Researcher: The target is a DUF4265 domain-containing protein from Bacillales, and the binder is a 92-residue minibinder.

Target sequence: MCFSKRYVWIEAEIWPEGLSDCKDDNTDVIVVFPDRSKWIATVFTYQNIETVRQKNIQTGECMNGAYFALSNMVLVDIISRERIEQLIDHLIKHDNFQSVFNRYPDVDAEDDENYPGGFFITEESLSSLETLAQ

Starting design: MREEVLRRIRESEDSELLAGFWRYILIYLKAMAGSKDDEKVEAIAAEIMLPVVEASDRGESNDAIRNFLRKRTAEALEERFGRKVFYASKSR

In silico complex, binder last:
Amino acid sequence: MCFSKRYVWIEAEIWPEGLSDCKDDNTDVIVVFPDRSKWIATVFTYQNIETVRQKNIQTGECMNGAYFALSNMVLVDIISRERIEQLIDHLIKHDNFQSVFNRYPDVDAEDDENYPGGFFITEESLSSLETLAQ
Amino acid sequence: MREEVLRRIRESEDSELLAGFWRYILIYLKAMAGSKDDEKVEAIAAEIMLPVVEASDRGESNDAIRNFLRKRTAEALEERFGRKVFYASKSR
């Protein structure tokens, strides 16, 4: 099997109308490379940082909005598949991907059959999800 | 529990959306927990998914369901796998 491109899974794409606001939202992103390595980050828009900060001021979370922290965070101007793919390409080109995305345990061939994730989804795994949707 | 959740998803008017949430929970938990115990991961995913199905059946908004799903998966990661995730920072 030829693995000529990495697979990119974007949480936001499961929402029926997409993001509530592509300039003011966040999404988890999982990237799988042909060597089966699996990497995750949470992508925020710059605007969404301020939105969450204002919410934390109101709720008292994070010392009444005095700080904002999340592991594996990266900020963009707008959330779209195109921008996220560009981000990933840019980070790889500049050898920064590994310091932005966090690596999680790989899935070998046996585990792949037992964990039908988006980046290792076979036609059989997709068929199982479609059956569940019936 | 898993069988009941899958049956409820199939019977729902929003079965495609709910199947998508089920797939999200499995992918997210497997990725974030770092656990190879598939039965544990799937059992926890079913626990989270059952109230999601109920919320959908009640006609709760997709935004509310999204927030609930994110909150419960973060709580499960900490409570069941010892993985701290800052859910509050992700919720608006």

How does the starting design sit?

Modeller: Binder helix 2 lies across hydrophobic side chains, with F21 against target W15 and Y24 and I27 against target W9. From helix 4, R66 and R70 form salt bridges with target D25 and E11, respectively. The binder's tail, F86 to R92, runs past target K55, F68 and L70. These structures are modelled, and every effect on binding is an estimate untested by experiment.

Researcher: With that as the current lead, what does R10E/K90A/R92E do?

Modeller: Computed binding goes down, and the binder cannot be placed reliably. Previously, R10 in helix 1 lay against target L132, tail residue K90 paired with target D28, and R92 hydrogen-bonded to the backbone of target D24. Making the binder more negative probably suits this acidic target poorly, though no single edit can be blamed.

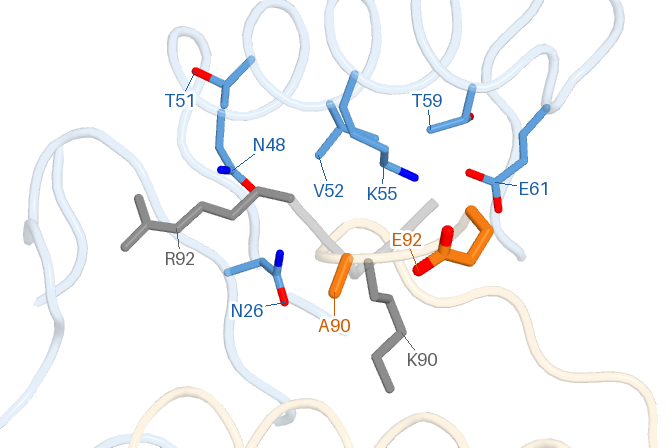
R92E and K90A laid onto the earlier pose, with old side chains gray, new ones orange, and target residues including N26, T51 and K55 blue. Only one of the repeated predictions is pictured each time, with dashes for its possible hydrogen bonds; the discussion ignores those that don't recur across predictions.

Researcher: What about S15L, in helix 2?

Modeller: It ranks about the same. Serine only grazes target A133, while leucine rests against target L132. That hydrophobic contact brings no net gain, and binder A88 loses its backbone hydrogen bond to target K55.

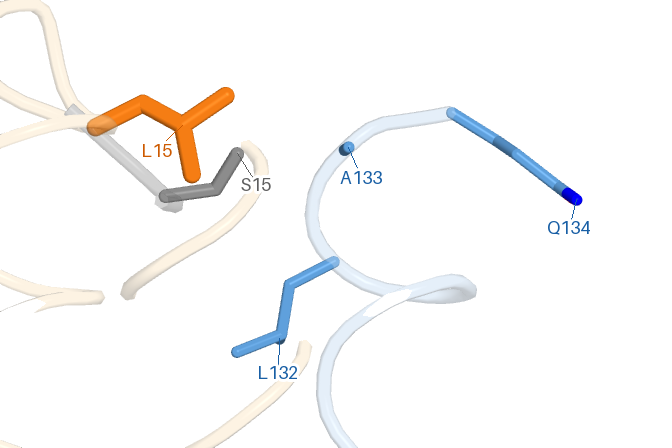
S15L beside target L132, A133 and Q134.

Researcher: And S15T at the same position?

Modeller: Computed binding is essentially unchanged. Threonine finds no lasting partner, and binder Y24 loses contact with target I14. Position 15 seems to contribute little with any of these side chains.

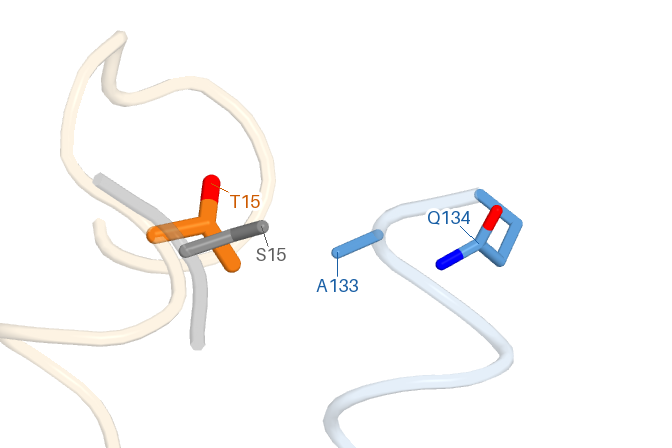
S15T with target A133 and Q134.

Researcher: How does E16L fare next door?

Modeller: The design ranks level with the current lead. Neither glutamate nor leucine holds a target contact here. The binder shifts, separating its Y24 from target I14 and its F86 from target L70, at no apparent cost.

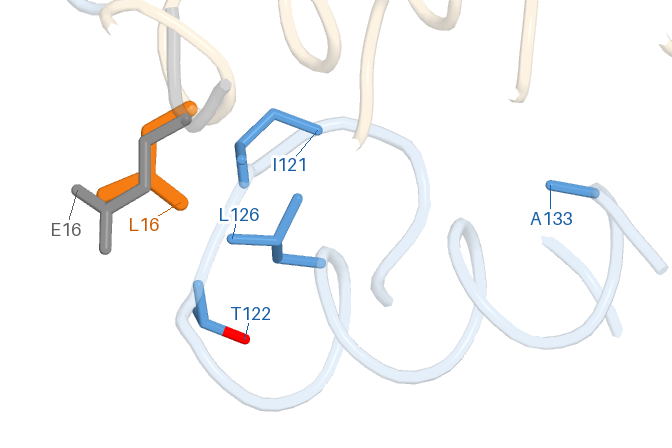
E16L with target I121, T122, L126 and A133.

Researcher: What happens with D38N, in helix 3?

Modeller: The ranking holds steady. Aspartate only brushes target N114, and asparagine has no consistent contact, so this charge is probably too peripheral to matter.

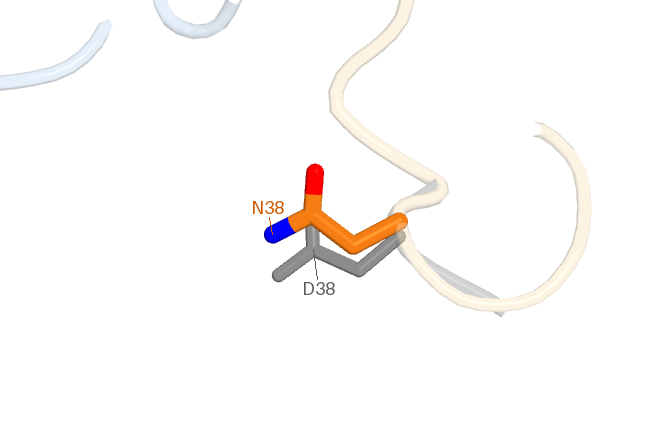
D38N with the old binder laid onto the new pose and no target residue close enough to draw.

Researcher: And Y28P, back in helix 2?

Modeller: The modelled interface deteriorates. Tyrosine lay against target D28, whereas proline meets target W9. Binder Y24 loses its own contact with that tryptophan, and binder M32 leaves target I40. Proline lacks both tyrosine's reach and the backbone NH a helix needs, so it plausibly disturbs this whole stretch.

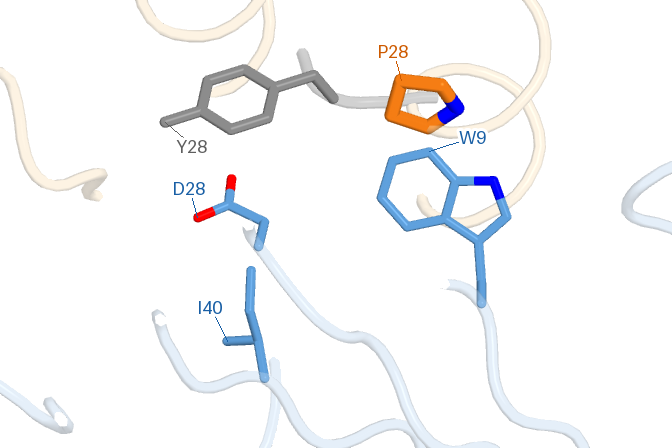
Y28P among target W9, D28 and I40.

Researcher: What does R10K do?

Modeller: It gives a comparable predicted binder. Lysine keeps the positive charge but only skims target L132, where arginine leaned on both L132 and Q134. That closer fit appears dispensable.

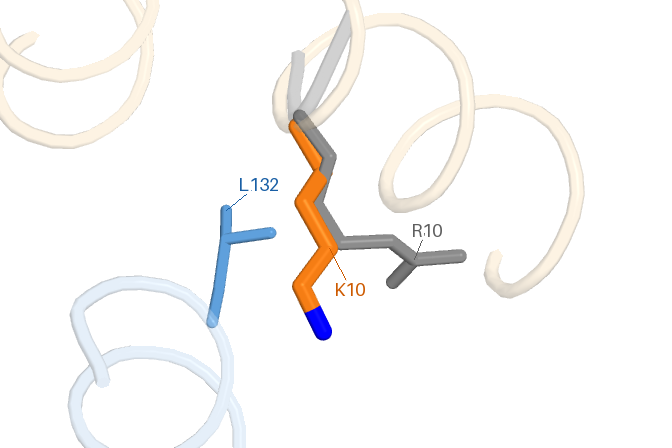
R10K near target L132, with the old binder laid onto the new pose.

Researcher: How about N62I/A88L/S89W?

Modeller: Computed binding stays about where it was. The pose shifts, and I62 in helix 4 settles against target L19. In the tail, position 88 loses its hydrogen bond to target K55, while position 89 gives up target F68 and the backbone of A69. New contacts, including binder A31 with target F119, may offset those losses.

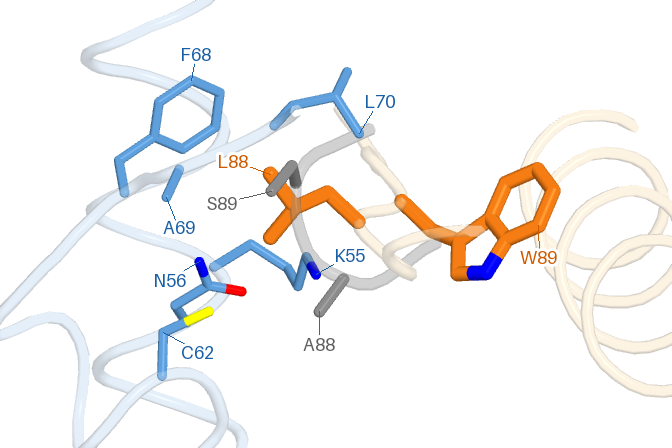
S89W and A88L near target K55, F68 and A69, with the old binder laid onto the new pose.

Researcher: And K30E/L69Y/K90L?

Modeller: This ranks no better or worse. In a shifted pose, binder position 30 moves from target Y115 to F119, and binder Y69 hardly reaches target E11. Leucine at 90 cannot pair with target D28, but it keeps the backbone hydrogen bond to target N26 and meets target F44. The salt bridge therefore seems replaceable, at least in this combination.

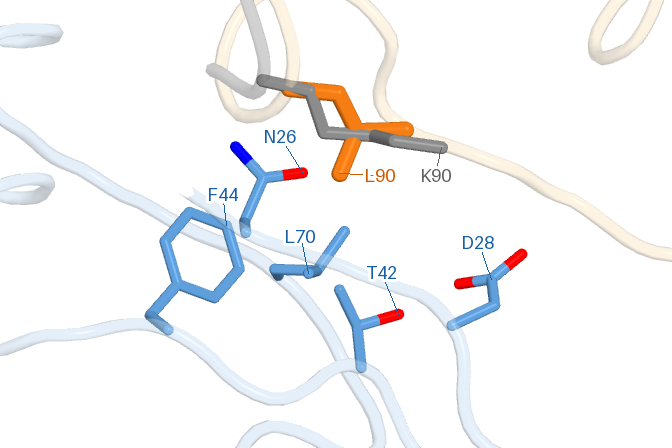
K90L with target N26, D28, F44 and L70.

Researcher: What comes of Y24L/A31Y/R92K?

Modeller: There is no clear change in computed binding. Binder L24 keeps the tyrosine's partners and adds target W15, while Y31 reaches the target aromatics Y104, F119 and F120. Binder K92 preserves the arginine's contacts. However, the pose shifts and the tail loses contacts at target K55 and F68, perhaps cancelling the added packing.

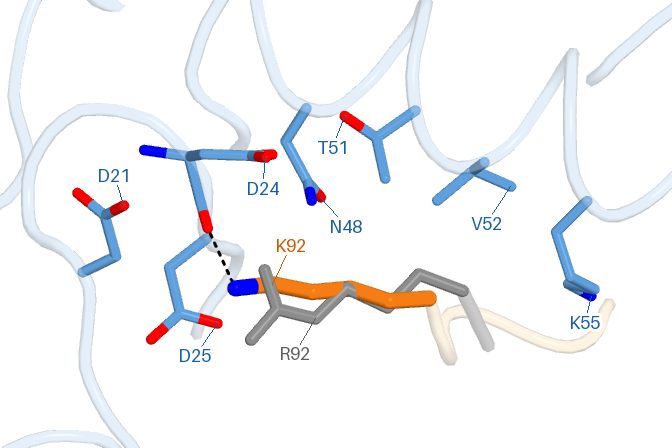
R92K near target D24, D25 and T51.

Researcher: Where does A19K land?

Modeller: About even with the current lead. This helix 2 position trades a glancing contact with target A133 for another with L129, and the new charge finds no salt bridge.

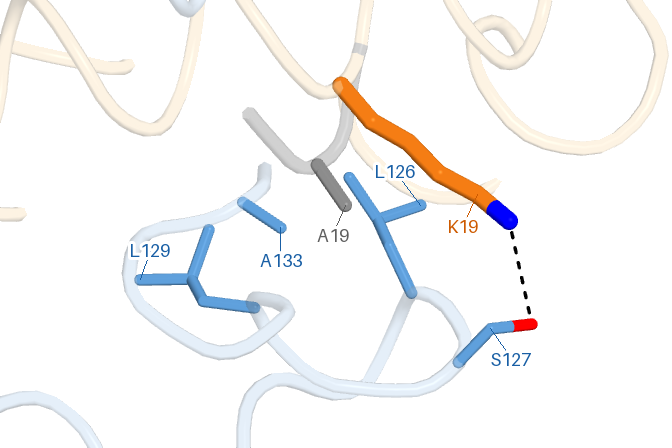
A19K with target L126, L129 and A133.

Researcher: What about R70K, in helix 4?

Modeller: The design holds its rank. Lysine retains the salt bridge to target E11 but drops arginine's hydrogen bonds to target N26. That suggests the charge pairing matters more than those bonds.

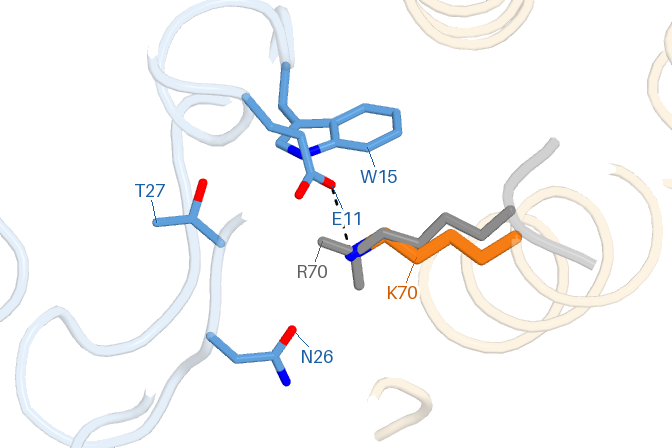
R70K beside target E11, W15 and N26.

Researcher: And A31Y/R70I/S89R?

Modeller: It is a poorer predicted binder. Binder Y31 meets target I30 and F119, while I70 rests on target W15 and forfeits the E11 salt bridge. With the pose shifted, binder R89 pairs with target D28 and takes over K90's backbone bond to target N26. Losing the charge at 70 is a plausible cause, but the tail rearranges too. The starting design remains the current lead.

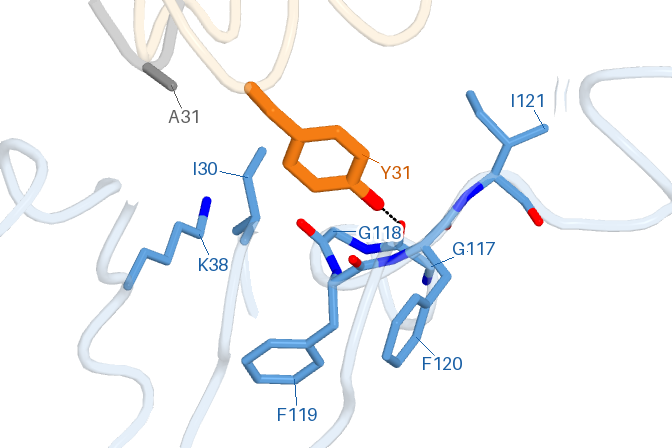
A31Y among target I30, K38, F119 and F120.

Researcher: What does A88W do in the tail?

Modeller: Computed binding hardly moves. The backbone hydrogen bond to target K55 disappears, and the large ring makes only passing contact with target Y67, so the extra bulk seems to buy nothing.

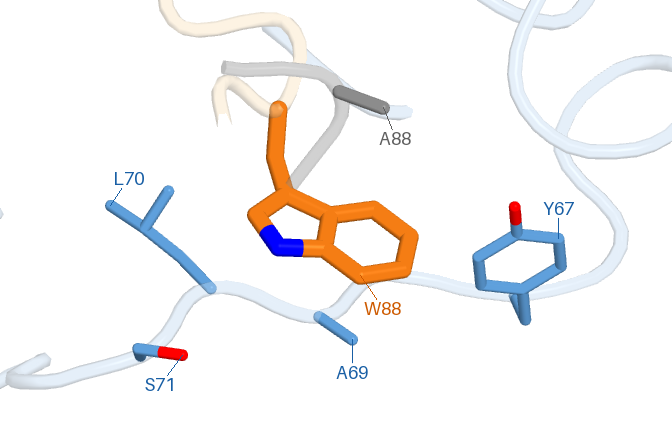
A88W near target Y67, A69 and L70, with the old binder laid onto the new pose.

Researcher: How does R23E fare, in helix 2?

Modeller: It ranks better and becomes the current lead. Arginine lay against target I121 and L129, whereas glutamate touches that hydrophobic patch only lightly. Elsewhere, binder A31 gains target F119, and binder F86 moves from target L70 to C62 and Y67. Removing the long arginine may let the binder settle better, but glutamate forms no salt bridge, and its own contacts do not explain the gain.

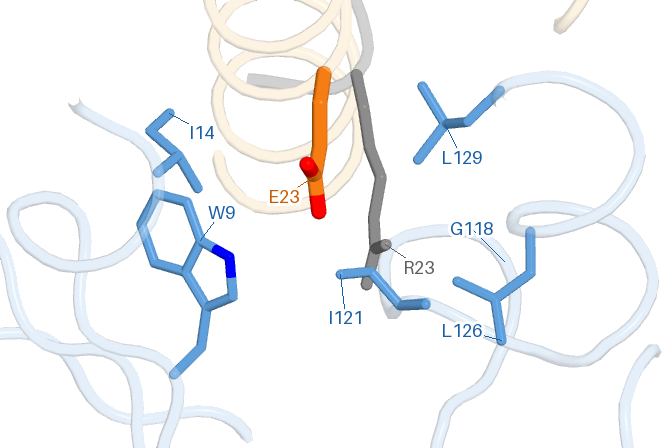
R23E among target W9, I14, I121 and L129.

Researcher: With R23E carried forward, what does R70A do?

Modeller: Computed binding goes down, so R70 stays. Alanine loses both the salt bridge to target E11 and the hydrogen bond to target N26, and some helix 4 and tail contacts go as well. Since lysine was tolerated in the starting design, the likely requirement is a positive side chain that reaches E11.

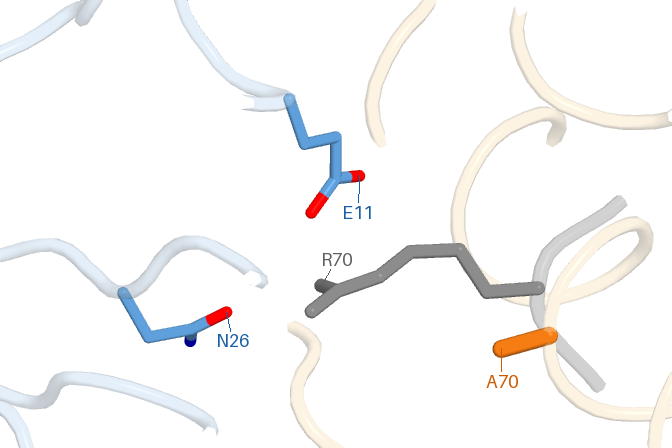
R70A with target E11 and N26.

Researcher: And W22Y/L69I/S91L on the current lead?

Modeller: The modelled interface improves greatly, and all three edits are kept. In helix 2, W22 had no consistent partner, but Y22 lies against target L129. Binder I69 maintains contact with target W15, and L91 retains the backbone bond to target K55. The pose shifts so that binder F21 also meets target P16 and L19, and binder Y24 hydrogen-bonds to target E11 while leaving W9. A better seating of helix 2 may explain the gain, though no edit is tested alone.

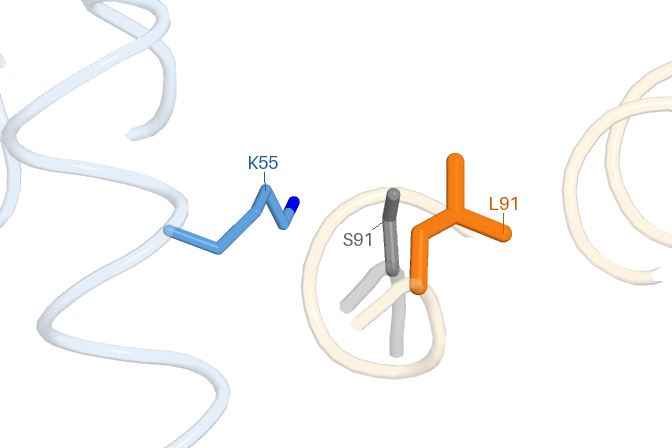
S91L beside target K55.

Researcher: Which design is best overall?

Modeller: The one carrying W22Y/R23E/L69I/S91L. It ranks far better than the start, and its interface is predicted with confidence.

Final design: MREEVLRRIRESEDSELLAGFYEYILIYLKAMAGSKDDEKVEAIAAEIMLPVVEASDRGESNDAIRNFIRKRTAEALEERFGRKVFYASKLR

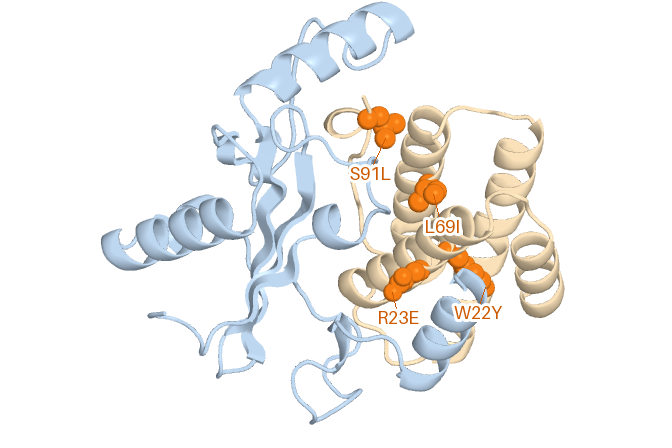
The whole final complex, with the target pale blue, the binder pale orange and side chains that differ from the start as orange spheres.

Researcher: So what does this target want from a binder?

Modeller: The predictions favor a largely hydrophobic face on helix 2. Binder F21, Y24, I27 and Y28 cover the patch around target W9, I14 and W15, with Y24 and Y28 also hydrogen-bonding to target E11 and D28. Binder Y22 and L26 meet target L129, and glutamate is preferred to arginine at 23. Y22, I69 and L91 are supported only as a set.

On helix 4, they favor arginine or lysine at 70 to pair with target E11, alongside R66 pairing with target D25. The tail attaches largely through backbone hydrogen bonds and tolerates several side-chain changes, although its K90 and R92 end up paired with target D28 and D25.

They argue against proline at 28, removing the charge at 70, and stripping the positive charges from 10, 90 and 92 together. Extra hydrophobic bulk at 15, 16 or 88 brings no predicted benefit by itself.